Shaping a minibinder against an MmcQ-like protein

The starting design is a 64-residue minibinder with three helices. It lays its first helix across the strands and loops of its target, an MmcQ-like protein from Caulobacter mirabilis.

Target sequence: MTNSARSPRVVMVRSDPSGSRLEPRNEGPPMTHADIRALALSLPEAEELPHFDRPSFRVRGKIFITLPPSKDGRDLVVLKLPPIVKESLQQTDPDAIVSLGAWEKPGSGWTQLDIGRMDSETLADLVRLAWRQVAPKRLIAGRANDRDL

Starting binder sequence: MSDEDETLEDEAHLILVSLSDEPAERRAQFAGAHIRYMFRSGASPRRPRRFYRAWERAVRRARQ

The two are predicted to dock like this:
């Protein structure tokens, strides 16, 4: 049982600068759809409103996350990310990226991820980043130390 | 282009990819439903028309 073979490179740059150790981020179980829902709804002005047959989360009508149906036993999430962040994930974590299919537009920031292959802290950061893509400037300016952008 | 035009293109693209496994007629039905939703939500008549154009561009791009 080598379940530790998950791609730890997803979060290897999160170690503190002291360099005390470099460890894979496989602590704790992966986030679930319920965990993503709870986190998304904790963000300012976030509301849940369905996107067709799937849950979606919005700020003032603008979707930043959808929760698609499971596919081939995989739990998925679609997030609106900056295209440069999506590109980075495609290079560093190709096993976590799930193609949106033949209709996917080049340069699009919409990103589908296999939740089970994502470090939970990294995915939580991506949820917050997706919220920032649609949040009004007032809400973003009111959050101290939010420099992911 | 304007930020609203980019938003409408993003919405069109999200609908298209969310329904990639559905027949083209069903995708068109959902785009139509989105247009009706925008009308009922009090949006100006220009927004649904701009979305429809964004939808047509997205479909053309996907087909090459």
């Amino acid at each position: 049982m080598t379940n530790s073979a998950r791609s730890p490179r997803v979060v290897m740059v999160r170690s503190d600068p002291s360099g005390s150790r470099l460890e894979p981020r496989n602590e704790g179980p992966p986030m679930t759809h319920a965990d993503i829902r709870a986190l998304a709804l904790s963000l300012p002005e976030a509301e849940e409103l369905p996107h067709f047959d799937r849950p979606s989360f919005r700020v003032r009508g603008k979707i930043f996350i959808t929760l698609p149906p499971s596919k081939d036993g995989r739990d998925l999430v679609v997030l609106k990310l900056p295209p440069i962040v999506k590109e980075s994930l495609q290079q560093t974590d190709p096993d976590a990226i799930v193609s949106l299919g033949a209709w996917e537009k080049p340069g699009s920031g919409w990103t589908q991820l296999d939740i089970g292959r994502m470090d939970s802290e990294t995915l939580a950061d991506l949820v917050r980043l997706a919220w920032r893509q649609v949040a009004p400037k007032r809400l973003i300016a009111g959050r101290a130390n939010d420099r992911d952008l | 282009m304007s930020d609203e035009d980019e938003t409408l293109e993003d919405e069109a693209h999200l609908i298209l990819v969310s329904l990639s496994d559905e027949p083209a007629e069903r995708r068109a039905q959902f785009a139509g439903a989105h247009i009706r939703y925008m009308f009922r939500s009090g949006a100006s008549p220009r927004r649904p028309r701009r979305f429809y154009r964004a939808w047509e561009r997205a479909v053309r791009r996907a087909r090459q």

All structures and binding outcomes described here are computed from modelled interfaces, not measured.

On the binder's first helix, D10 forms a salt bridge with target K80, L14 rests against target H51, I63 and W110, and S18 hydrogen-bonds to H51. Binder L16, V17, S20, R27 and A62 gather around target W103, while binder F30 meets target F52. Each trial makes substitutions in the binder and is compared with the parent sequence, the best design up to that point.

Trial 1 makes R27Y, and predicted binding goes down. Arginine in the second helix lies against target W103, whereas the tyrosine variant has no reliable placement. A flexible, positive side chain may suit the tryptophan ring better than a rigid aromatic one. The parent sequence is kept.

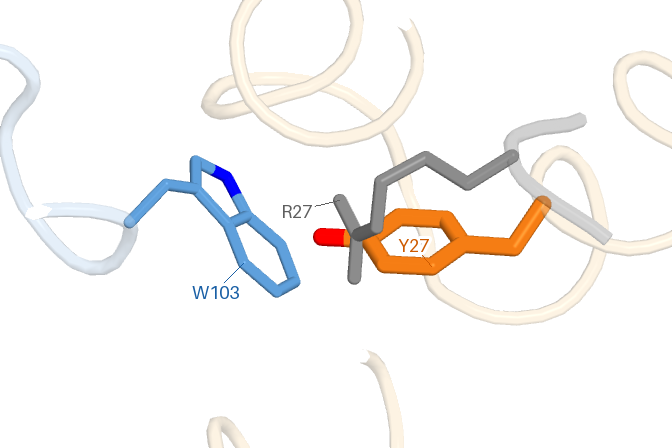
R27Y is shown beside target W103, with the old side chain gray, the new one orange and the target blue. The close-ups each come from a single predicted structure, whose polar contacts are dashed; the discussion ignores those that don't recur across predictions.

Trial 2 makes S18A/S20D/S41R, and the predicted outcome is a large gain of affinity. A18 exchanges serine's hydrogen bond to target H51 for nonpolar contact with F52. D20, in the loop after the first helix, still touches target W103 and adds hydrogen bonds to it and to the A102 backbone. Position 41 makes no lasting contact as either residue. Nearby, binder E11 gains a backbone hydrogen bond with H51, and H13 shifts from target E104 and K105 to W103. A closer fit to both loops probably helps, though no substitution can be credited alone. This variant becomes the parent sequence.

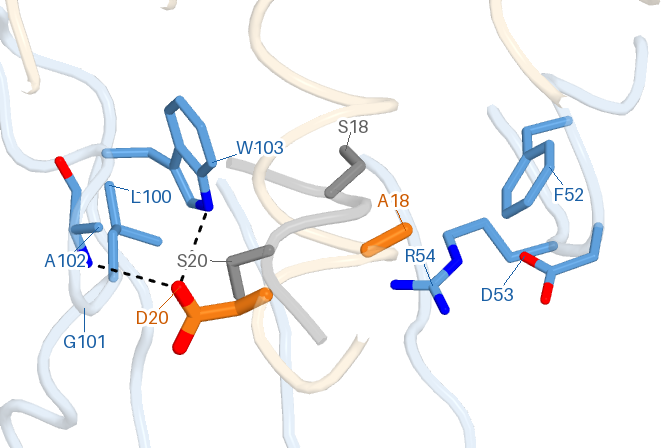
S18A and S20D are shown with target F52, A102 and W103.

Trial 3, L16A, seems to hurt binding severely in the model. Leucine in the first helix covers part of target W103 and shares a backbone hydrogen bond with it. With alanine, no dependable complex emerges, suggesting that a methyl group is too small to support the ring.

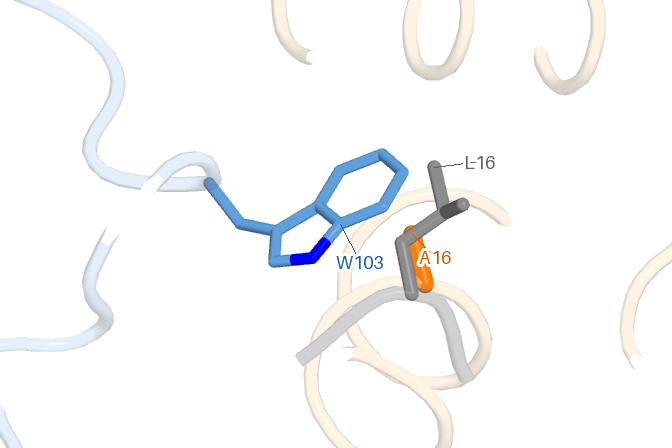
L16A is shown beside target W103.

In trial 4, H13F/D20I/R61G, predicted binding falls. F13 keeps histidine's contacts with target W103 and W110 and adds L100. I20 also touches L100 and W103, but cannot make aspartate's hydrogen bonds. G61 removes a like-charge encounter with target K105, along with the packing there. The added nonpolar contact may not repay these losses.

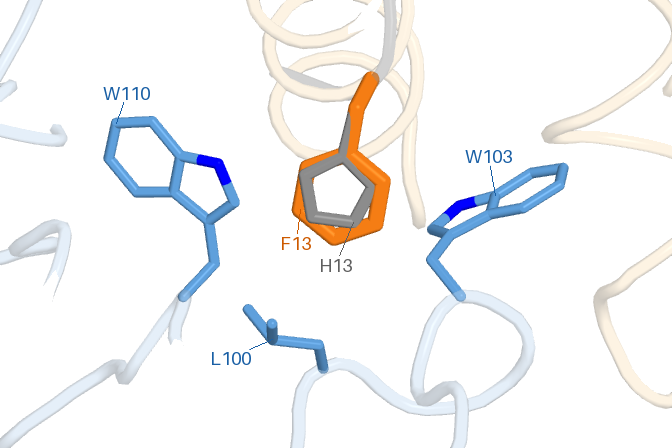
H13F is shown with target L100, W103 and W110.

For trial 5, F30L, the predicted outcome is a loss of affinity. Phenylalanine reaches from the second helix to target F52, but leucine holds no consistent contact. A broad aromatic face probably meets the target's ring more effectively.

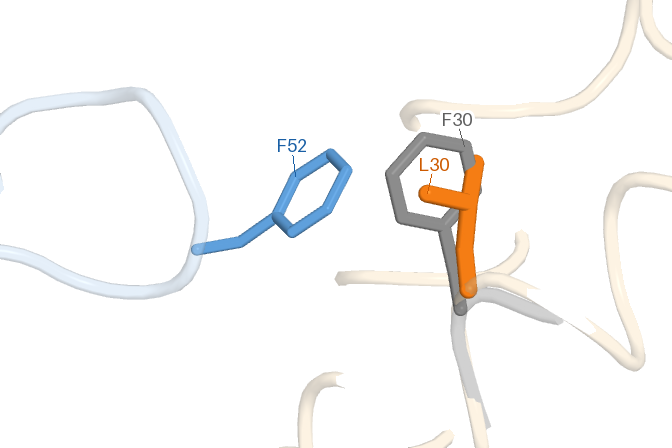
F30L is shown beside target F52.

Trial 6, H13L/L16A/L19N, appears to harm modelled binding greatly. In the parent sequence, H13 touches target W103 and W110, L16 touches W103, and L19 touches F52. The variant cannot be placed with confidence. L16A already has that effect alone, so little can be learned about the other two substitutions.

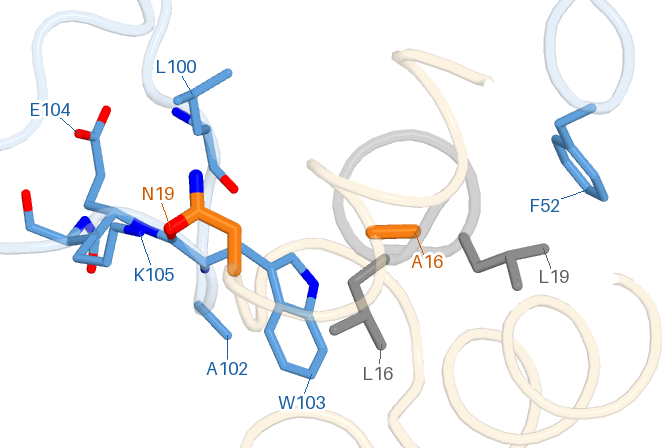
L16A and L19N are shown near target W103 and F52, with the variant laid onto the earlier design's pose.

With L16V/A18Q/F30V in trial 7, predicted binding drops steeply. V16 still touches target W103 but loses the backbone hydrogen bond, and V30 keeps contact with F52. Q18 leaves F52 to hydrogen-bond with target R54 and T66. Binder H13 slips off W103, and E9 loses its salt bridge to target K105. The new polar bonds seem a poor exchange for the earlier fit.

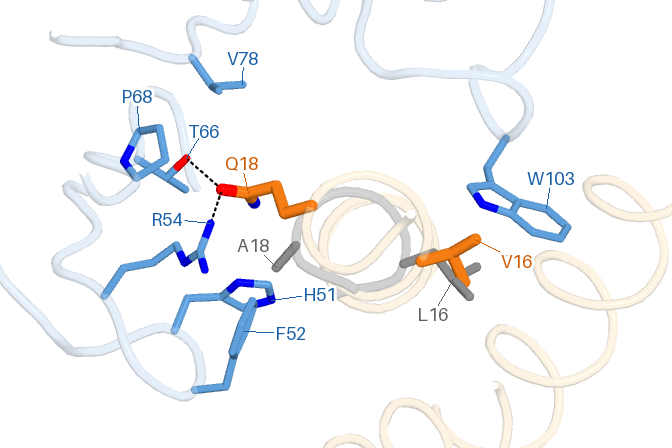
L16V and A18Q are shown with target W103, F52, R54 and T66.

Trial 8 makes H13F/I15L/A18D, with a large loss of affinity predicted. F13 again adds target L100, and L15 keeps F52 while trading packing on H51 for a backbone hydrogen bond. D18 gives up F52 for a salt bridge with target R54. The link from binder E9 to K105 disappears, as does that from V59 to W103. Both this trial and the previous one hint that position 18 does better staying small, though neither isolates it.

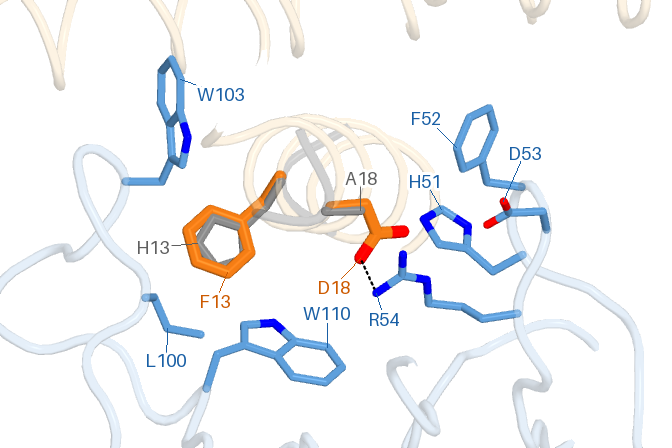
H13F and A18D are shown with target L100, W103, W110, F52 and R54.

Trial 9, E6Q/T7E/E9K, looks very damaging to predicted binding. Early in the first helix, Q6 loses glutamate's salt bridge with target K80, and K9 loses the one with K105. E7 sits closer against target K62 than threonine does, but binder D3 stops packing there and E11 loses contacts with H51. Removing acids that face lysines plausibly accounts for much of the decline.

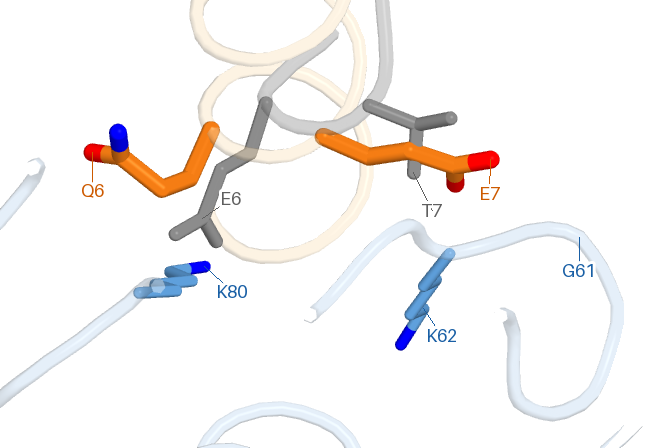
E6Q and T7E are shown with target G61, K62 and K80.

In trial 10, E11Q/L19M/F30L, computed binding goes sharply down. In the parent sequence, E11 contacts target H51 and pairs with R58, while L19 and F30 both meet F52. The variant has no trustworthy pose. Losing a charge may compound the cost already seen for F30L.

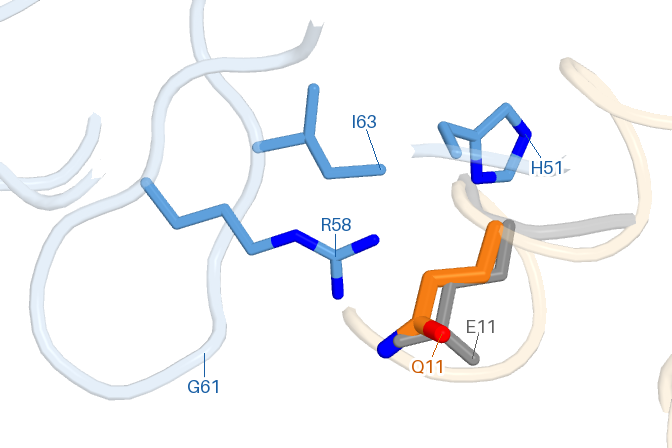
E11Q is shown with target H51 and R58.

For trial 11, L16V alone, the prediction is a large loss of affinity. Leucine's contacts with target W103 give way to an uncertain placement. Valine does touch W103 in trial 7, but that design also fares poorly. Together with L16A, this suggests that leucine's length matters as well as its nonpolar character.

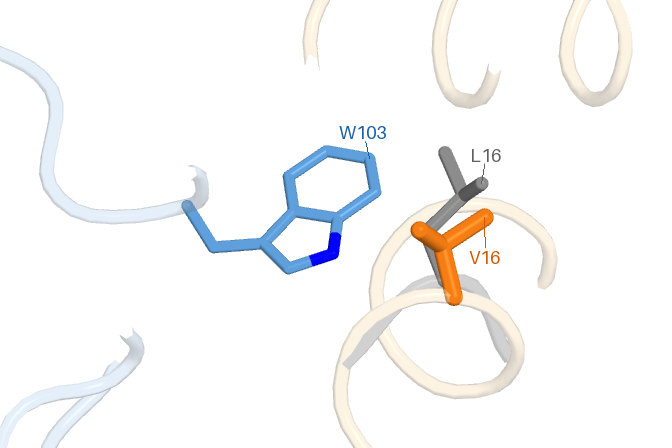
L16V is shown beside target W103.

Trial 12, R27E, seems to weaken modelled binding greatly. Glutamate only grazes target W103, where arginine lies against it. Since tyrosine is also disfavored, the likely preference is for a long, positive side chain beside the electron-rich ring.

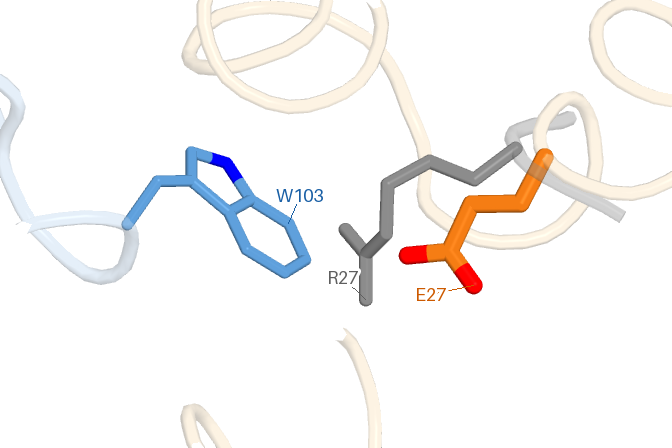
R27E is shown beside target W103.

With E9Q/V17A/D21M in trial 13, predicted binding falls a long way. The substitutions remove the charges that pair binder E9 with target K105 and D21 with target K71, and shrink the valine that touches L100 and W103. No convincing complex is found, and their separate costs remain unknown.

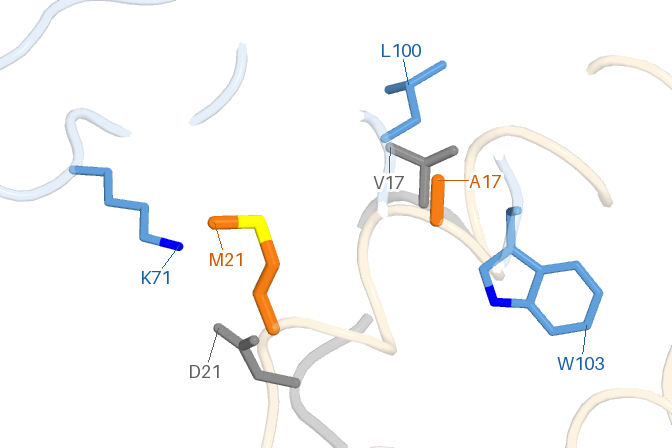
V17A and D21M are shown with target L100, W103 and K71.

Trial 14 makes E9Q/D10L/I15V, and the expected outcome is a major loss of affinity. Besides E9's pairing with target K105, the parent sequence has D10 bonded to target K80 and W110, and I15 against H51 and F52. The variant finds no secure position. Leucine can supply neither D10's salt bridge nor its side-chain hydrogen bond, which may contribute.

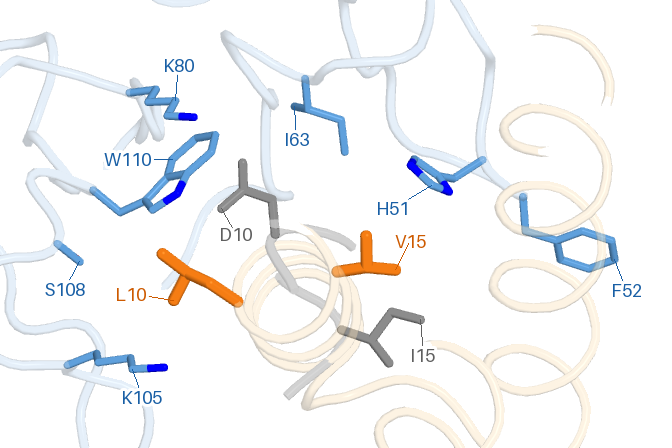
D10L and I15V are shown with target K80, W110, H51 and F52.

Trial 15, D3N/V17K/F30Y, appears to hurt predicted binding badly. It neutralizes the partner of target K62, puts a charge where valine meets L100 and W103, and adds a hydroxyl to the ring facing F52. The pose is again unresolved. Lysine seems ill suited to that nonpolar patch, but any of the three could be responsible.

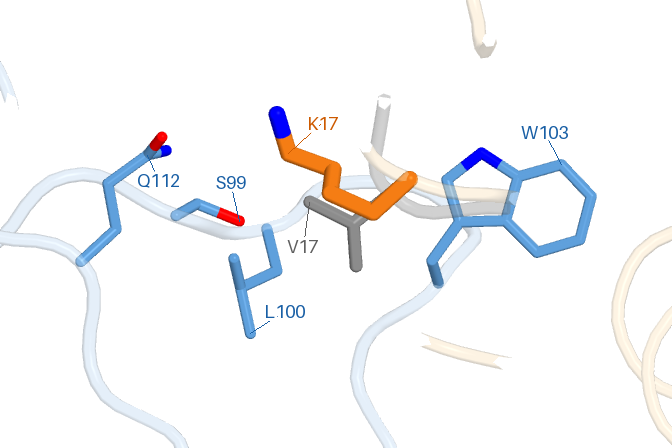
V17K is shown with target L100 and W103.

In trial 16, H34M, predicted binding goes far down. Histidine in the second helix only brushes target H51, and methionine makes no persistent contact. Binder L14 gains contact with H51, but E11 loses its backbone hydrogen bond there and I15 leaves F52. The direct contacts do not explain so large an effect, and H34 may help position the first helix.

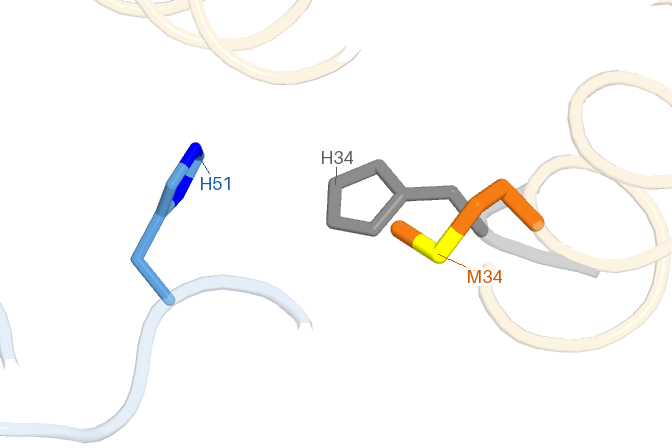
H34M is shown beside target H51.

For trial 17, L19V, the predicted outcome is a gain of affinity. At the end of the first helix, valine touches target F52 just as leucine does. Binder L14 gains contact with H51, while D20 loses its hydrogen bond to the A102 backbone. The smaller side chain may let the helix settle better, although the contacts give no clear explanation. This substitution is carried forward.

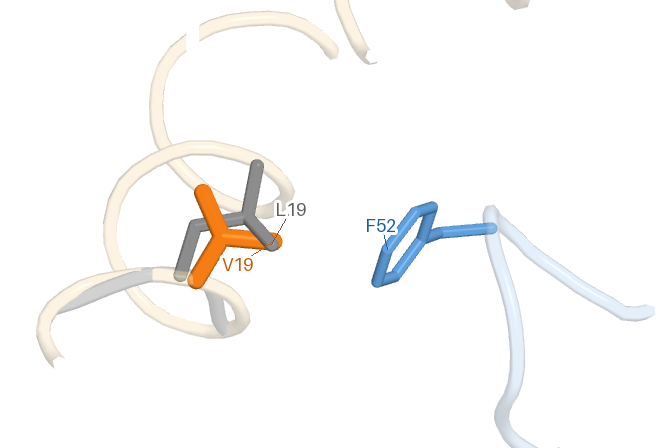
L19V is shown beside target F52.

The best design overall carries S18A/L19V/S20D/S41R. Its interface is modelled with confidence, and its predicted binding is far better than that of the starting design.

Final binder sequence: MSDEDETLEDEAHLILVAVDDEPAERRAQFAGAHIRYMFRRGASPRRPRRFYRAWERAVRRARQ

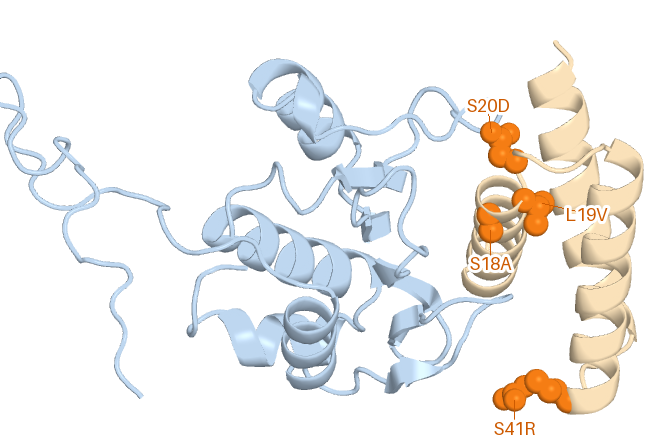
The final complex shows the target in pale blue and the binder in pale orange, with side chains that differ from the start as orange spheres.

The predictions favor a binder that fits closely around two aromatic residues on the target's loops. At target W103, the clearest preferences are leucine at binder position 16 and arginine at 27, accompanied by H13, V17 and a hydrogen-bonding aspartate at 20. At target F52, they favor phenylalanine at 30 and valine over leucine at 19, with I15 and a small A18 alongside. Binder L14 lies between these sites, against target H51, I63 and W110.

Around this core, the predictions favor acids facing the target's positive residues: binder D3 with K62, E6 and D10 with K80, E9 with K105, and E11 with R58. That evidence, like the evidence for positions 13, 15, 17, 18 and 20, comes from combined substitutions and is less certain. The changes to avoid are shortening L16, replacing R27 or F30, removing those acids, and putting larger polar side chains at 18. Binder H34 is also best retained, despite its slight contact with the target.